User: Which surface does this minibinder cover on its target, a phosphoglycerate mutase-like protein from Saccharomycetales?

Target: MSLLIPTAQDYKDARAGYDLLPAYRESLEQRRHEKTDEGKPKFGWEFSVEPGFFHQSDDSTDDLNFNYATHDFGRKEPWDELTARLARLNGQSATTKYKLLFLARHGQGFHNVIVSKYGSAEWHRKWHRLGRDGDVEYAPDPRLTRLGEAQGRENHAVWRAQLAAGCPLPTRYVASPLQRSCNTLLLTMGGLWPENTAVEVVESVREIIGYHLCNKRSTKTQILERFSSHGFVTEPGFTEEDELYTEQEEKFDDMCFRMNGFLQRAFDEWDDSVLNVTSHGGTIKCLLAVVGHRNFTISTGGMIPVVVKATRTQERL

Starting binder: MEYFLFTDEEILEYFSQYSGEELLKLAKKSIDAYRENGDQEAYYLFALIAEYFFLSGDEELYRALIS

Predicted starting complex, target first:
């Protein structure tokens, strides 16, 4: 039995915005020769899913009824064989890299309770711009509910069991700046990771930006007051105020470019082969879209492991 | 929902009157009702039982519940 059961709304949300995926792909083709201010290729890696690692990457897997928590994270082979294959793939070519990403969605937050209470239509009409419904405070930057915390604790127990079975421990931890994601990561991995583990708070893995007041982040000072004692640090250039939030909702294709940028950084700057990224439903959806993964329904507190292949583009000098 | 207002002490007090076996059976019935009928109150009852096993420190019953 599990607290990690996706809803019909989770299924719909996992598929929303995909009409703009062709626009993202066309725009990426037009822009693939762009350079950074330092003269580096902006899109120096092309991403794909490496098959054969996890059931969740198979089109035949029923994503509404597949629960990673009771199916050994969805691994298709024993962890020792899986990690040996990942290492072998990373040894084959200087122009390809492989990373196992554990992509985690935060547990239930108070904003999720409001969406469930009123429904999607009423949320978009009225409640998205507000922060309180009677006794329930749900924005800006909502906390986890008691259920959201319990979902984090279930993930902790499942991670402990998989680590004992040989699951590789992530060596890099990335969190959204929204407190519901930071707390979910802490509840999930706290006590399982080394005592001096650092978590990097990364702006680019936050939820869809703008329009929804619940997605406006706290200040850098507030984030560090809450989480610095637990090894959380903000990335270089992280601003005190949320300078990205506006009344305009970020479009799906723009969010895909933001996720592409995150992956470009990850493959350029990080040598880690196994990473945990704790963020949001919309963020994970766009990460999956960018790497060409199938749609996959993820509950609040849910997770999907993906082996991402990065192939260096021909933008060499 | 009143679920979000329960304290740890209230959960411990209420469920301590039941045996672990009674609670496992109730949890099974509750999650089955949620899956069959979308009974949200049954889902929350399952969640409260899971929290009780966690708060009481009964690791064996907690593992049995989430297995």

Reply: It covers the target's N-terminal tail from M1 to I5, a helical face bearing R146, L147 and R153, and a patch around V113 and T145. All structures and outcomes here come from computation, not from measured affinities.

User: Binder I31, in helix 2, lies against target M1 and I5. What does I31→Y do?

Reply: It is predicted to stabilize the complex, so this variant becomes the template for further mutations. Tyrosine keeps both partners, perhaps covering these nonpolar residues more fully. Elsewhere, binder Y3 gains a hydrogen bond to the target backbone and binder Y62 loses one.

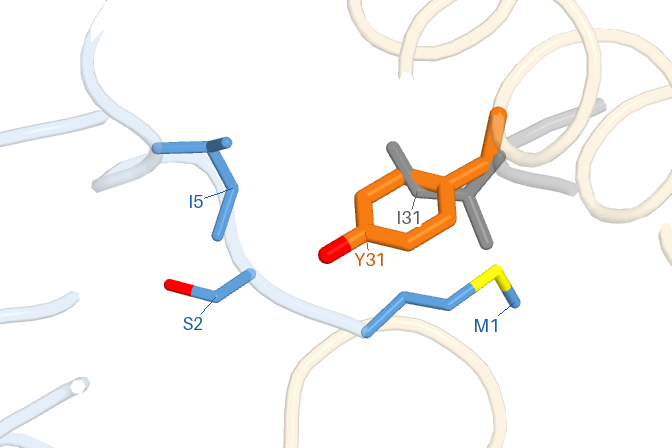
I31→Y beside target M1, S2 and I5, with the old side chain gray, the new one orange and target residues blue. Dashes in these pictures mark polar contacts in a single prediction; the discussion ignores those that don't recur across predictions.

User: Binder L5 grazes target D135, and binder Y44 grazes Q108 and S116. What about L5→F with Y44→I?

Reply: The predicted effect is negative. F5 reaches target V136, but I44 has no steady partner, and binder I11 and I66 lose contacts. Neither mutation can be blamed alone.

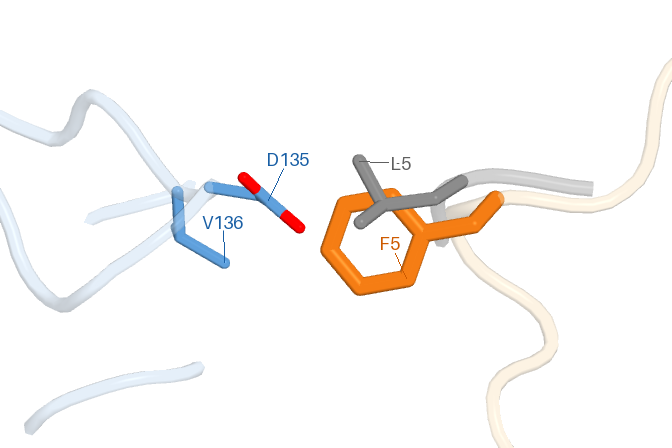
L5→F with target D135 and V136.

User: Binder F6 hydrogen-bonds through its backbone to target R146. And F6→M?

Reply: Predicted binding is about the same, so the template stays. The bond survives, plausibly because it does not involve the side chain.

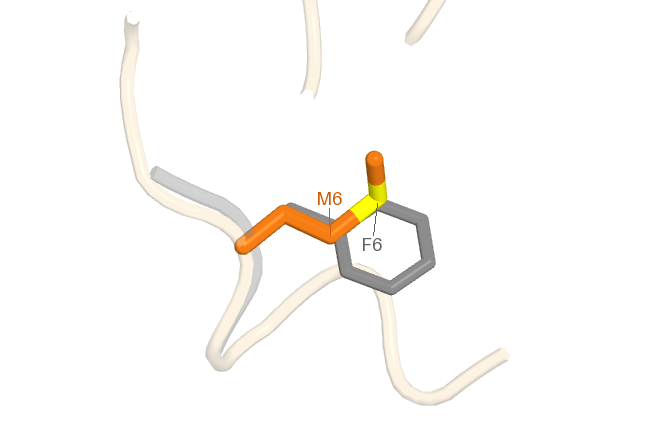
F6→M on the binder.

User: Binder E51, in helix 3, forms salt bridges with target R146 and R153. What follows from E51→K?

Reply: It is predicted to destabilize the complex severely. No reliable binding arrangement emerges, probably because a positive charge replaces the negative one between two arginines.

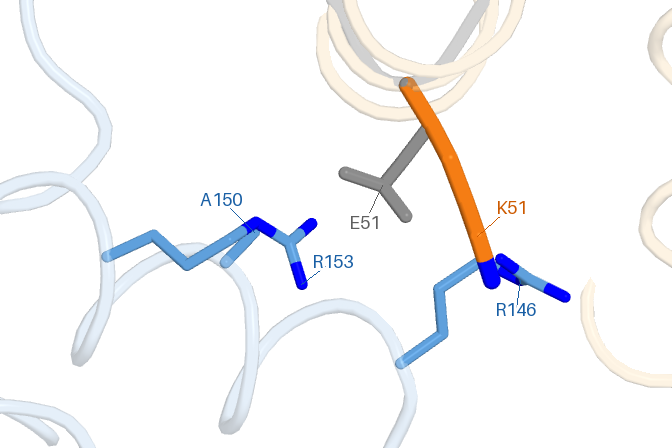
E51→K overlaid on the template's pose, with target R146, A150 and R153.

User: Binder I11 rests against target R146, and binder Y34 against I5. How do I11→L and Y34→F fare?

Reply: The predicted effect is neutral, and neither is kept. Both contacts persist, as might be expected of conservative replacements. Binder Y43 gains hydrogen bonds to the target's tail, while binder Y3 and F4 lose contacts.

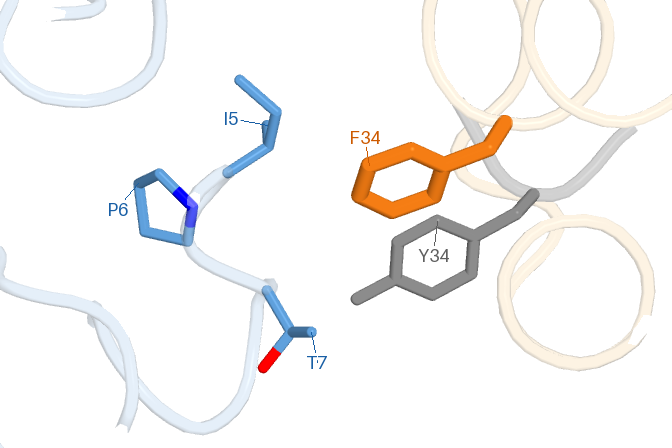
Y34→F near target I5, P6 and T7.

User: Binder D8, like E51, forms a salt bridge with target R146. What about D8→E with E51→Q?

Reply: Together they are predicted to diminish binding greatly. The binder cannot be placed with confidence. Losing E51's charge is a plausible cause, though the longer side chain at position 8 may contribute.

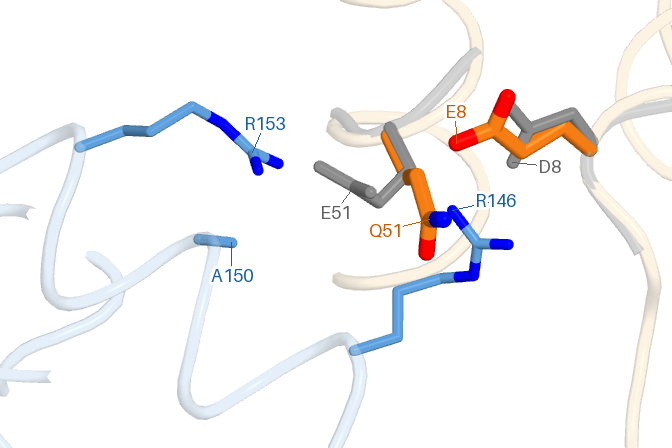
E51→Q and D8→E overlaid on the template's pose, with target R146, A150 and R153.

User: Binder F54, in helix 3, leans on target R153. What does F54→D do?

Reply: The predicted effect is strongly negative. Aspartate does form a salt bridge with R153, but that apparently cannot replace a broad ring lying against the arginine.

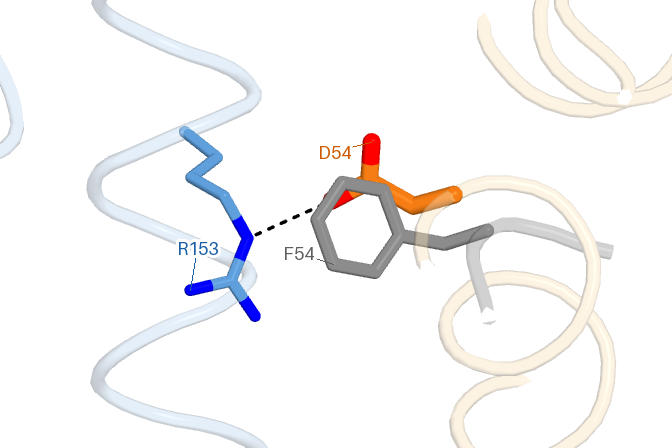
F54→D with target R153.

User: Binder F4, in a loop, touches target Q108, F110, V113 and T145. Binder R35 touches I5 and hydrogen-bonds to N65. What of F4→Q with R35→K?

Reply: This variant is predicted to destabilize the complex. Q4 hydrogen-bonds to target Q108, T145 and nearby backbone but leaves V113, while K35 loses N65 and only skims I5. The new bonds may not repay the lost nonpolar contact, though the mutations are not separated.

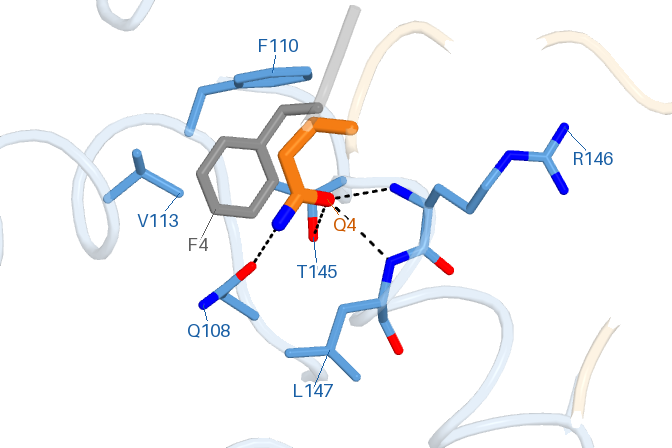
F4→Q among target Q108, F110, V113, T145, R146 and L147.

User: Binder Q40, in helix 3, brushes target S116. What if Q40→M accompanies F54→Y, at the R153 contact?

Reply: The pair is predicted to boost binding, and both enter the template. M40 meets target T7, while Y54 keeps a ring against R153. Added contact with the tail may help, but either mutation could be responsible.

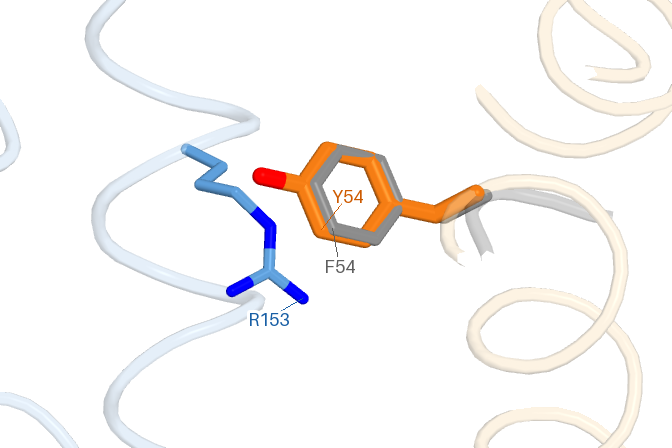
F54→Y with target R153.

User: Binder Y44 only lightly contacts target Q108, S116 and L147. And Y44→D?

Reply: It is predicted to diminish binding. Aspartate finds no lasting partner. The ring may contribute more than its light contacts suggest, or a charge may be unwelcome near L147.

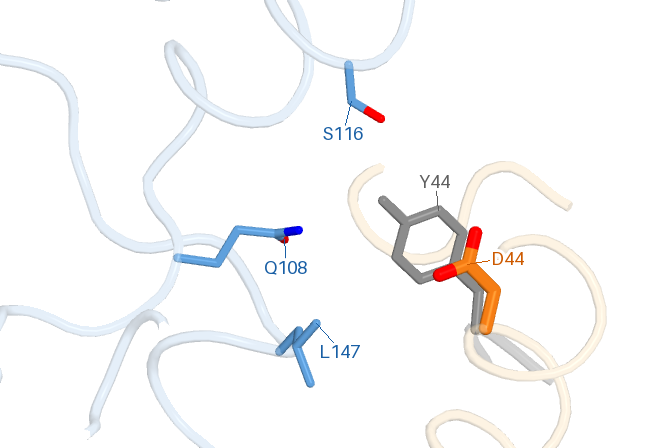
Y44→D near target Q108, S116 and L147.

User: Binder Y43 sits against target L3 and hydrogen-bonds to its backbone. How does Y43→K fare?

Reply: Here the predicted effect is negative. Lysine touches target L3 and L147 but lacks that bond. Contacts also shift elsewhere, with binder F6 and R35 losing hydrogen bonds while Y31 and Y44 gain them, so tyrosine may help seat the binder.

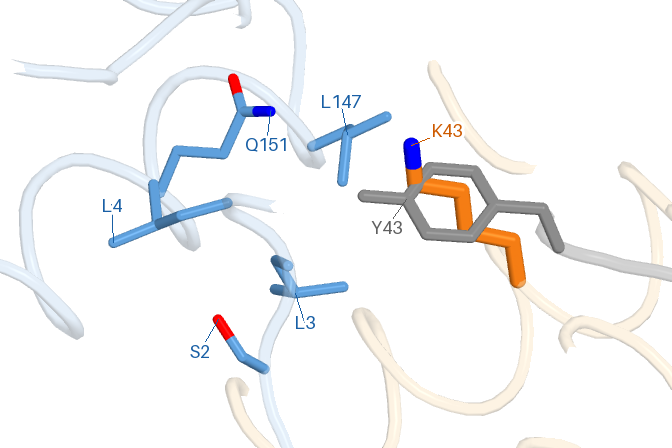
Y43→K with target S2, L3, L4, L147 and Q151.

User: What about R35→L, where the binder's helix 2 meets target I5 and N65?

Reply: Predicted stability is essentially unchanged, and the template keeps arginine. Leucine loses the N65 bond and scarcely reaches I5, suggesting that these contacts add little.

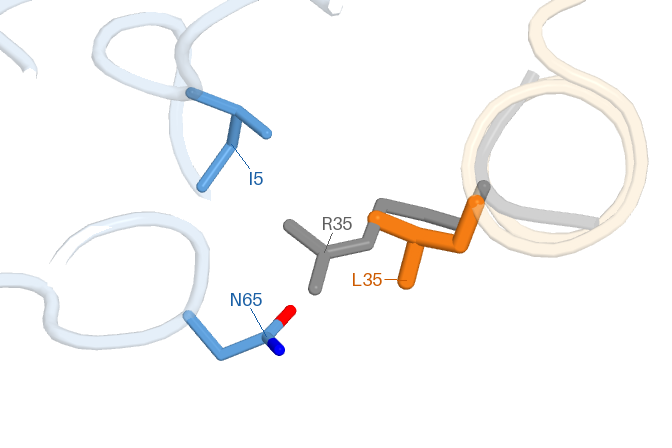
R35→L near target I5 and N65.

User: Binder A27 just reaches target M1. What happens with A27→I plus E51→F, between target R146 and R153?

Reply: They are predicted to destabilize the complex sharply, leaving no trustworthy placement. The mutations are not separated, but every variant lacking E51 shares this result, which points to the lost salt bridges.

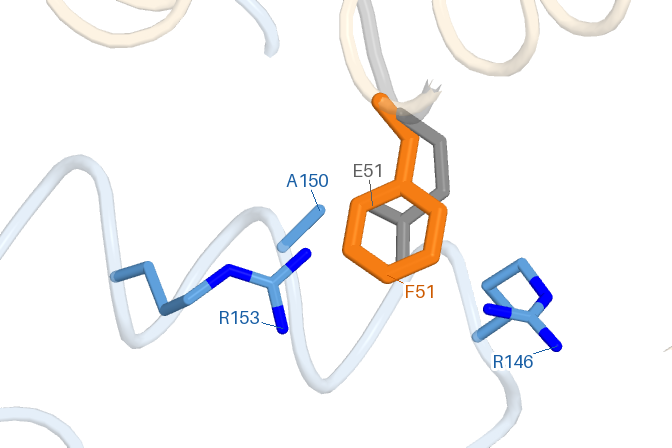
E51→F overlaid on the template's pose, with target R146, A150 and R153.

User: Binder Y34, in helix 2, contacts target I5. What does Y34→Q do?

Reply: It is predicted to boost binding and is carried forward. Glutamine only skims target I5, P6 and T7, so its own contacts do not explain the gain. Binder Y43 now touches I5 and hydrogen-bonds to target Q151, perhaps using room the ring vacates.

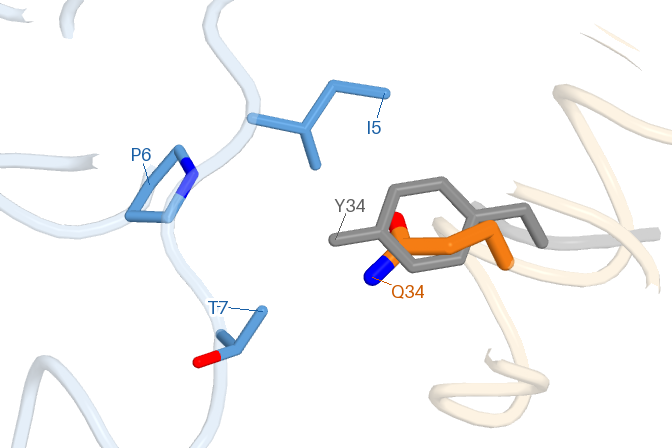
Y34→Q near target I5, P6 and T7.

User: Which design is best overall?

Reply: The one combining I31→Y, Y34→Q, Q40→M and F54→Y, which together are predicted to stabilize the complex greatly relative to the start, with a confidently modelled interface.

Final binder: MEYFLFTDEEILEYFSQYSGEELLKLAKKSYDAQRENGDMEAYYLFALIAEYFYLSGDEELYRALIS

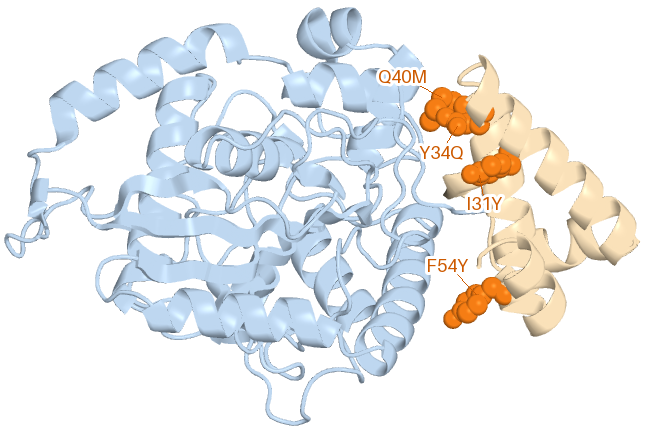
The final complex, with the target pale blue, the binder pale orange and side chains that differ from the start as orange spheres.

User: What does this target want from a binder?

Reply: The predictions favor glutamate at binder position 51, between target R146 and R153, and an aromatic ring at 54 against R153. Along the target's tail they favor tyrosines at binder positions 31 and 43, glutamine over a ring at 34, and possibly methionine at 40. Binder F4 and Y44 appear worth keeping, while positions 6 and 35 tolerate the replacements tried alone.

They disfavor replacing E51, placing aspartate at 44 or 54, and placing lysine at 43. A new salt bridge or hydrogen bond does not necessarily make up for a lost aromatic contact.